# A nanobody against a Paraglaciecola protein

The target is a Paraglaciecola protein containing a putative pyridoxamine 5'-phosphate oxidase domain.

Target sequence: MIAFKHIKNLVKNSLYCSISTIQDNLPHCSPIGSVYLESTQQGYYLEMFSTAVKKAQSANPNGCILVVNTSIIFWLKSLIRGKFATPPAVRLLVEFGDRRAANDLEQSRFRKKVNIFKRFKGHKVLWSNPSHVREFYVLKIIPVSLGKMTQVDYNQ

Its site comprises the strand from Val138 to Pro143, Glu95 on another strand, loop residues Thr40 and Gln41, and the N-terminus from Met1 to the helical Phe4.

Starting nanobody: QVQLQESGGGLVQAGGSLRLSCAASGRTVSDLDMGWFRQAPGKEREFVATVYSRDGNTVYADFVKGRFTLSRDNAKNMVYLQMNSLKPEDTAVYYCGANQYYSPMPREELYDYWGQGTQVTVSS

A model of the two together, with the target as the first chain:
Amino acid sequence: MIAFKHIKNLVKNSLYCSISTIQDNLPHCSPIGSVYLESTQQGYYLEMFSTAVKKAQSANPNGCILVVNTSIIFWLKSLIRGKFATPPAVRLLVEFGDRRAANDLEQSRFRKKVNIFKRFKGHKVLWSNPSHVREFYVLKIIPVSLGKMTQVDYNQ
Amino acid sequence: QVQLQESGGGLVQAGGSLRLSCAASGRTVSDLDMGWFRQAPGKEREFVATVYSRDGNTVYADFVKGRFTLSRDNAKNMVYLQMNSLKPEDTAVYYCGANQYYSPMPREELYDYWGQGTQVTVSS
Repeated sequence: MIAFKHIKNLVKNSLYCSISTIQDNLPHCSPIGSVYLESTQQGYYLEMFSTAVKKAQSANPNGCILVVNTSIIFWLKSLIRGKFATPPAVRLLVEFGDRRAANDLEQSRFRKKVNIFKRFKGHKVLWSNPSHVREFYVLKIIPVSLGKMTQVDYNQ
Repeated sequence: QVQLQESGGGLVQAGGSLRLSCAASGRTVSDLDMGWFRQAPGKEREFVATVYSRDGNTVYADFVKGRFTLSRDNAKNMVYLQMNSLKPEDTAVYYCGANQYYSPMPREELYDYWGQGTQVTVSS
């Protein structure tokens, strides 16, 4: 079992995640930006382009969000110590909800997270208009095990 | 690798009581979200009750209305469903289910392990 604070911190320390959806009985995988968890039950992510989830949602609204700690320092410390002090990744089984306009807070959180790249041309093209979010409901939280480096429990 | 075996089903008159038991092996019931579901003929399996390992909190379906009580016995590695004030509409096959991970909502498709079921028949 993983304490919710570790899941929230993992999500906060993840610059990008992967989503998977089911389209025509086949898996699809897409990159997404940051995920935000409001609780153990629900969250949202920025959805600039709605095609993959919109198509899947008409037939099967279920999917999976893979959240990985993207901190180079976290991974280096873990390799040196031979263990992960906090969870390196989780899978969120989700039911995708409404796509809606992002509010000011949601936009602000995203802009703060990508601000370090603001001088690059790609930042202006890719991240200049975080216009929409996709809501989701958490169905199940599945820890990722990376062998003996992952602990049985992260209760504290 | 969790195996579940239900027992305690049978025929009972309306207003009567039964206690269902679920014996678990392979893992400790206190480490699992343990629950009961039921399936009447021609219907889908529906949630009855669950206990979460994280905090020991129990959740009941609305139709239970205080008639059923879920409990655990960690020493015997058992989960029980005490069913009181039984009605003919409670007639179903009752299944013990276990979820090894956290799910906020107790949905059938999220449970990882199942028993074979025990028949409960409530006569009028």

Numbering is sequential along each chain, with no antibody scheme. All structures and changes in binding here come from computer prediction, and none was measured experimentally. Each candidate makes a substitution in the template, the best design so far, and is compared with it. A substitution is carried forward only when its candidate becomes the template.

## CDR3, CDR2 and the target strand

What happens with Asn99Thr, in the nanobody's CDR3?

Prediction: The substitution is expected to reduce affinity sharply. Asn99 hydrogen-bonds to target Lys140, whereas the threonine candidate has no reliable bound pose. Threonine is shorter and branches close to the backbone, a shape that may fit poorly here.

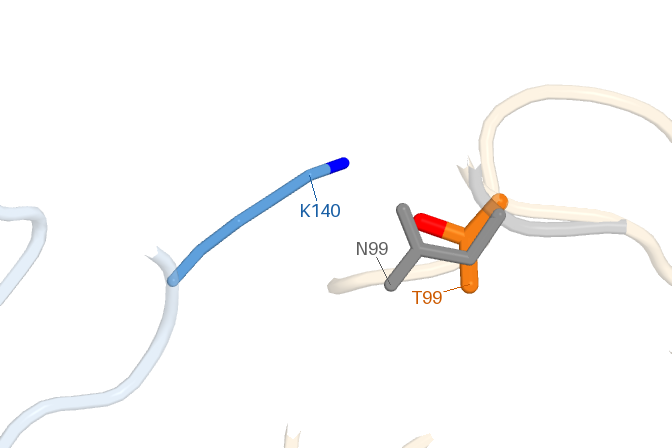
Asn99Thr laid onto the template's pose near target Lys140, with the old side chain gray, the new one orange and the target blue. Dashes in these pictures mark polar contacts in a single prediction; the discussion ignores those that don't recur across predictions.

How does Arg54Leu, in CDR2, fare?

Prediction: It scores about level with the template. Arg54 only grazes target Ile2 and Thr40, while leucine rests against target Phe4 and Thr40, and binder Met105 gains contact with target Tyr137 and Leu139. However, binder Asn99 and Ser103 lose their hydrogen bonds to the strand, so gains and losses may cancel.

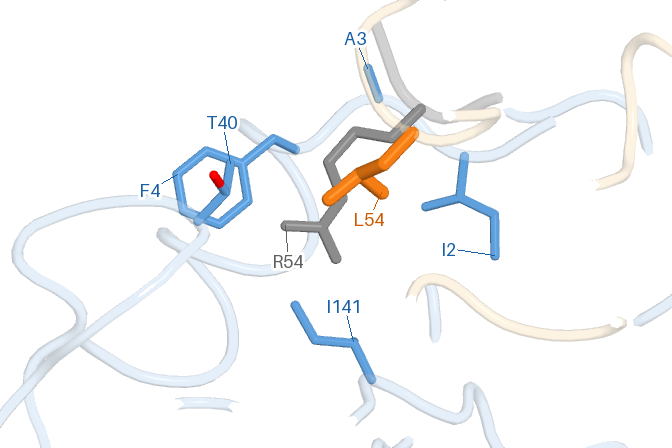
Arg54Leu near target Ile2, Phe4 and Thr40, with the template laid onto the new pose.

What does a negative charge do in CDR3, with Ser103Asp?

Prediction: It is predicted to weaken binding greatly. Ser103 hydrogen-bonds to the backbone of target Leu139, and with aspartate the nanobody cannot be placed confidently. A larger, charged group may be hard to accommodate so near the target's backbone.

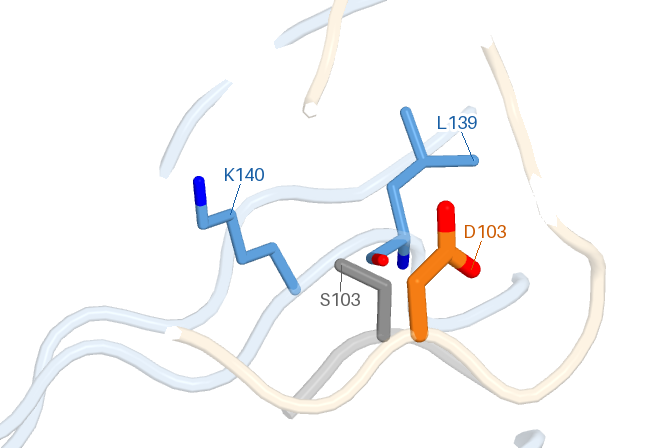
Ser103Asp laid onto the template's pose, beside target Leu139 and Lys140.

And next door, with Pro104Val?

Prediction: This candidate is expected to be a weaker binder. Pro104 nestles against target Gln41, Val138 and Leu139, while the valine candidate's pose is uncertain. Both residues are nonpolar, which suggests that proline's ring, with its restraint on the backbone, matters.

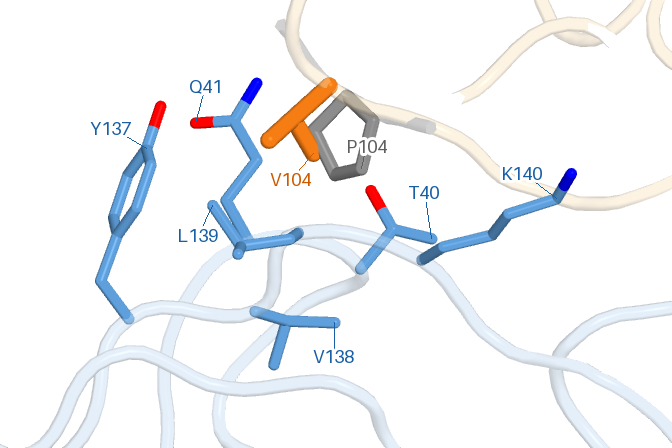
Pro104Val among target Gln41, Val138 and Leu139.

Suppose a CDR3 acid grows longer, as in Asp112Glu?

Prediction: The change is expected to hurt. Asp112 forms a salt bridge with target Lys140, but no dependable complex emerges with glutamate. Since the charge is unchanged, the reach or flexibility of the side chain is the likely difference.

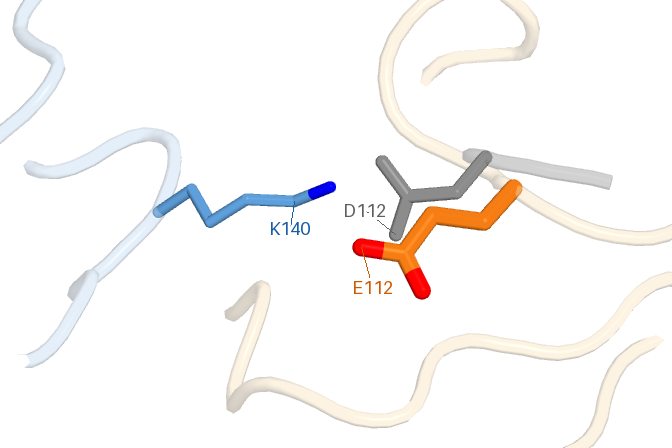
Asp112Glu beside target Lys140.

What about Leu110Asp, also in CDR3?

Prediction: It scores below the template. Leu110 lies against target Leu139, and its backbone hydrogen-bonds to target Lys140. The aspartate candidate lacks a trustworthy pose, plausibly because a carboxylate is a poor partner for a hydrophobic leucine.

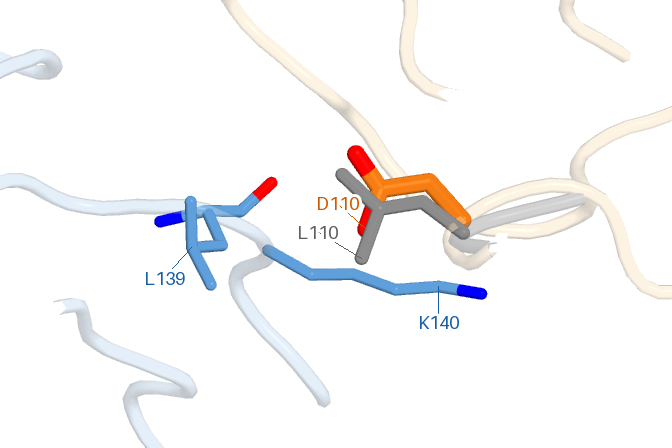
Leu110Asp laid onto the template's pose, by target Leu139 and Lys140.

What if an aromatic CDR3 residue turns aliphatic, with Tyr102Ile?

Prediction: This is predicted to strengthen binding, and the candidate becomes the template. Tyr102 contacts target Thr40 and makes a backbone-to-backbone hydrogen bond with target Ile141. Isoleucine keeps these and also packs against target Met1, Phe4 and Ile141, a hydrophobic group that seems to suit a compact nonpolar side chain. Elsewhere, binder Asp31 now hydrogen-bonds to the backbone of target Met1, while binder Ser53 and Arg54 settle against target Met1 and Thr40, respectively.

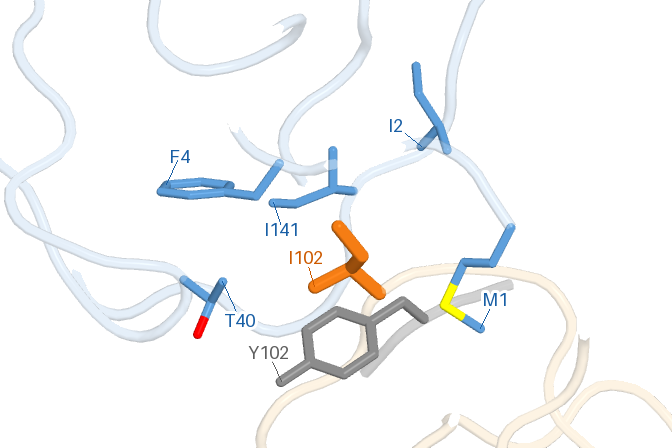
Tyr102Ile among target Met1, Phe4, Thr40 and Ile141.

On this template, how does Ser103Leu do?

Prediction: It scores far below the template. Ser103 now only brushes target Leu139 and Lys140, yet leucine leaves the bound arrangement in doubt. Taken with the aspartate result, this suggests that the position needs a small residue, perhaps to preserve the loop's shape.

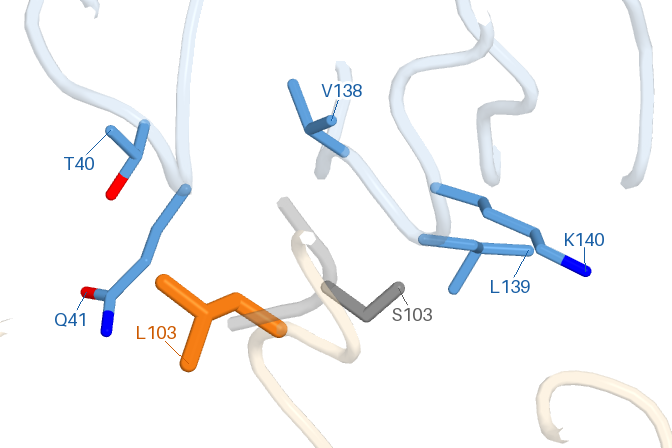
Ser103Leu near target Val138, Leu139 and Lys140.

What comes of shortening a CDR2 side chain, with Arg54Ser?

Prediction: Affinity is expected to stay much the same. Arg54 leans on target Thr40, whereas serine makes no lasting contact, and binder Ser53 loses its packing with target Met1. Those contacts appear to contribute little on balance.

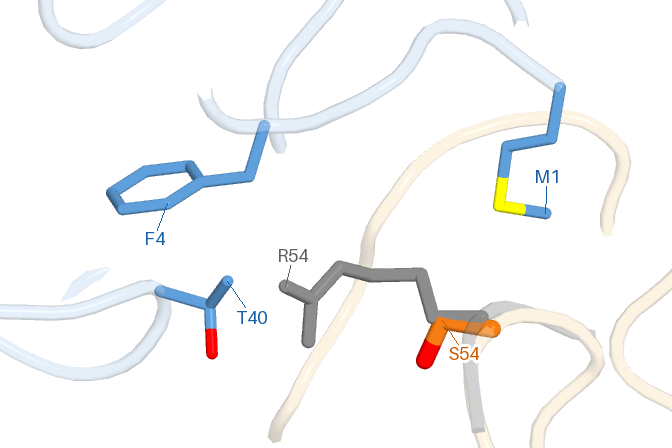
Arg54Ser with target Met1, Phe4 and Thr40.

Back in CDR3, what does Tyr101Leu do?

Prediction: A much weaker binder is expected. Tyr101 lies across target Lys140, Ile142 and Pro143, and leucine yields no convincing pose. A broad, flat ring can probably cover this stretch of strand in a way that leucine cannot.

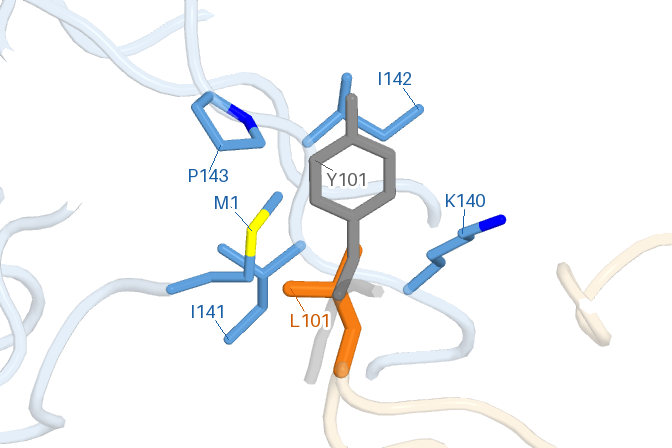
Tyr101Leu beside target Lys140, Ile142 and Pro143.

How does a neutral, polar side chain fare in Leu110Gln?

Prediction: It is expected to hurt badly. Leu110 still meets target Leu139 with its side chain and target Lys140 with its backbone, but the glutamine candidate cannot be positioned reliably. With aspartate also scoring lower, the common cause is probably the loss of hydrophobic contact.

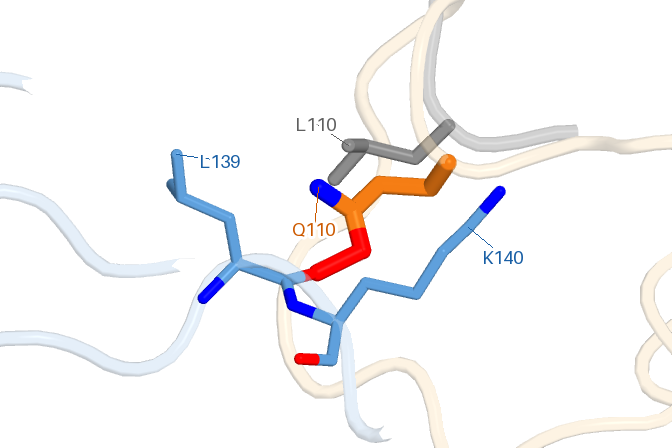
Leu110Gln next to target Leu139 and Lys140.

## Around the target's N-terminus and Leu139

What follows from reversing a CDR2 charge, with Arg54Glu?

Prediction: The reversal is expected to enhance affinity, and it joins Tyr102Ile in the template. Arginine's packing with target Thr40 gives way to glancing contact with target Ala3 and Phe4, while binder Asp31 gains packing against target Met1. Leucine and serine made little difference here, so the negative charge may suit the target's lysine-rich N-terminal region, although no salt bridge appears there.

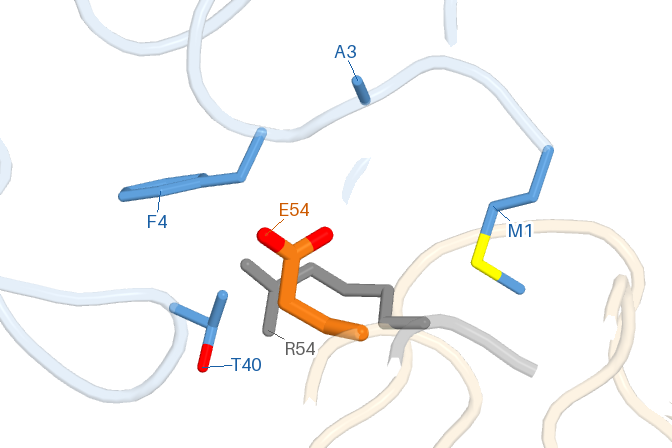
Arg54Glu near target Ala3, Phe4 and Thr40.

What does Asn99Ser, in CDR3, bring?

Prediction: It scores above the template and takes its place. By now Asn99 only skims target Met1 and Lys140, and serine does the same. The visible gain lies elsewhere, as binder Glu54 packs against target Phe4 and hydrogen-bonds to its backbone. A small, unbranched residue may let the loops settle in a way threonine does not, though threonine was tried on an earlier template.

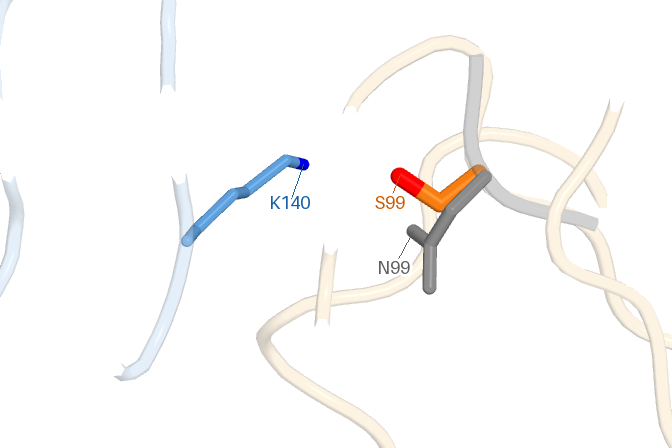
Asn99Ser beside target Lys140.

Further along CDR3, what is the effect of Met105Val?

Prediction: Binding is predicted to be essentially unchanged. Methionine and valine both rest on target Leu139, so either nonpolar side chain seems able to supply this contact.

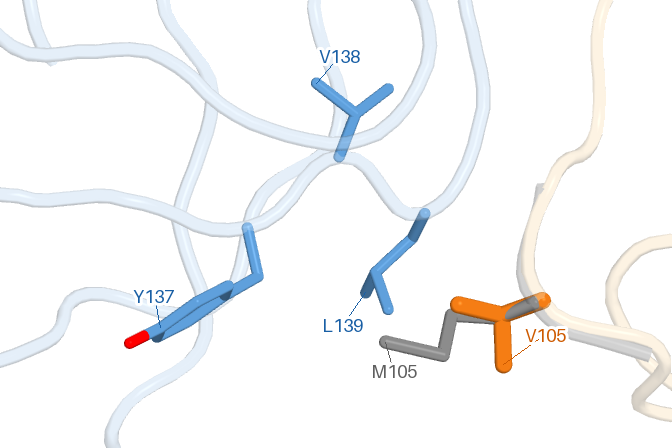
Met105Val by target Tyr137, Val138 and Leu139.

What about Arg27Leu, in CDR1?

Prediction: It is predicted to weaken binding. Arg27 has only marginal contact with target Met1, and leucine has no consistent contact. Binder Asp31 also loses its hydrogen bond and packing with target Met1, which suggests that the arginine helps hold CDR1 in position.

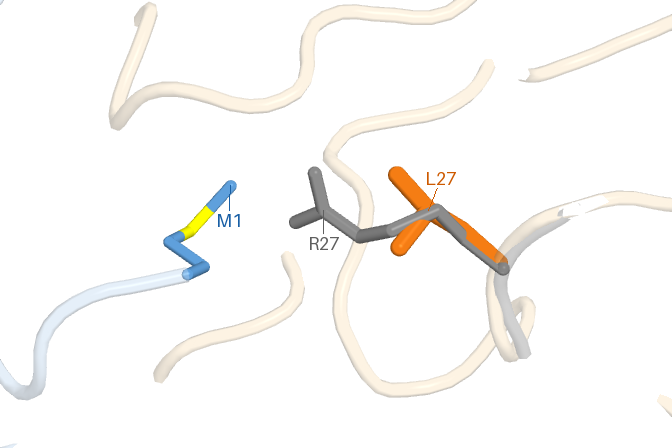
Arg27Leu near target Met1.

What if the CDR3 backbone is constrained by Gln100Pro?

Prediction: The candidate scores on a par with the template. Glutamine and proline each just graze target Met1, and the loop apparently accepts the ring at little cost or gain.

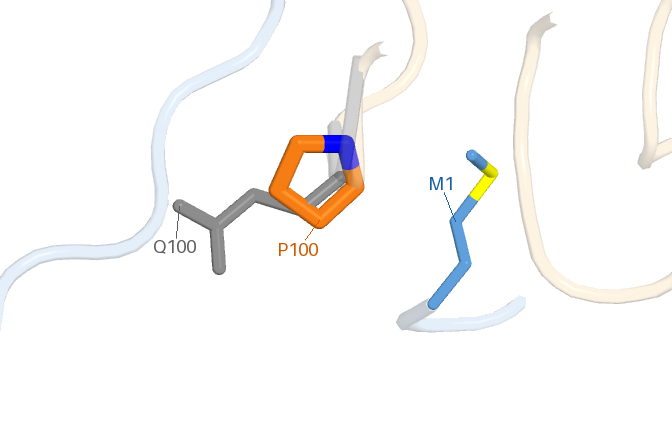
Gln100Pro beside target Met1.

How does an aromatic ring do in CDR3, with Glu109Tyr?

Prediction: It is expected neither to help nor to hurt appreciably. Glu109 has no persistent contact with the target, and tyrosine reaches target Asn62 and Leu139 only lightly, probably too lightly to matter.

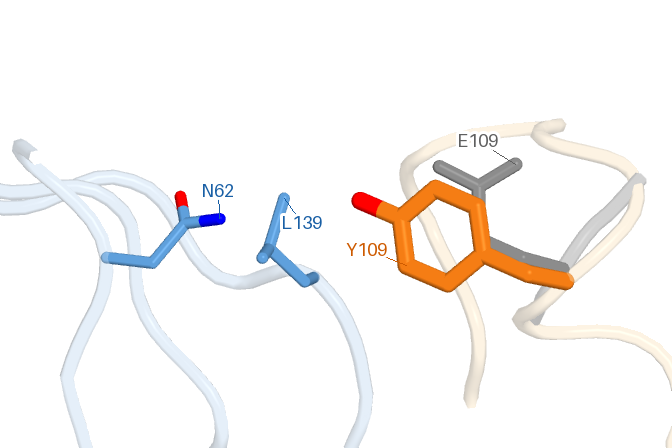
Glu109Tyr near target Asn62 and Leu139.

## The whole interface

The best design is Arg54Glu/Asn99Ser/Tyr102Ile. It scores far above the starting nanobody, and its interface is predicted with confidence.

Final sequence: QVQLQESGGGLVQAGGSLRLSCAASGRTVSDLDMGWFRQAPGKEREFVATVYSEDGNTVYADFVKGRFTLSRDNAKNMVYLQMNSLKPEDTAVYYCGASQYISPMPREELYDYWGQGTQVTVSS

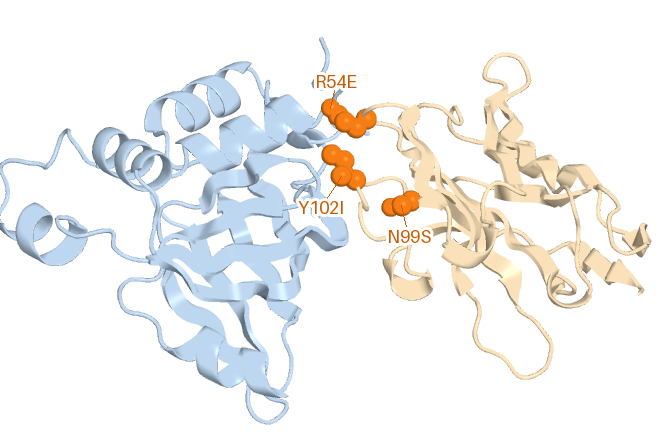
The final complex, with the target pale blue, the nanobody pale orange and the Arg54Glu/Asn99Ser/Tyr102Ile side chains as orange spheres.

The predictions favor a binder whose CDR3 lies along the target's strand. That means an aromatic Tyr101 over target Lys140, Ile142 and Pro143, a rigid Pro104 by target Val138, and a hydrophobic Leu110 on target Leu139. Binder Asp112 forms a salt bridge with target Lys140, as does Arg107, which was never varied, with target Glu95.

At the target's N-terminus, they favor the binder's nonpolar Ile102 against target Met1 and Phe4, supported by an acidic Glu54, a small Ser99 and a CDR1 that keeps Asp31 in contact. Binder positions 100, 105 and 109 tolerate the substitutions tried.

In the binder, the predictions argue against threonine at 99, leucine at 27 or 101, larger side chains at 103, valine at 104, polar or charged residues at 110, and a longer acid at 112.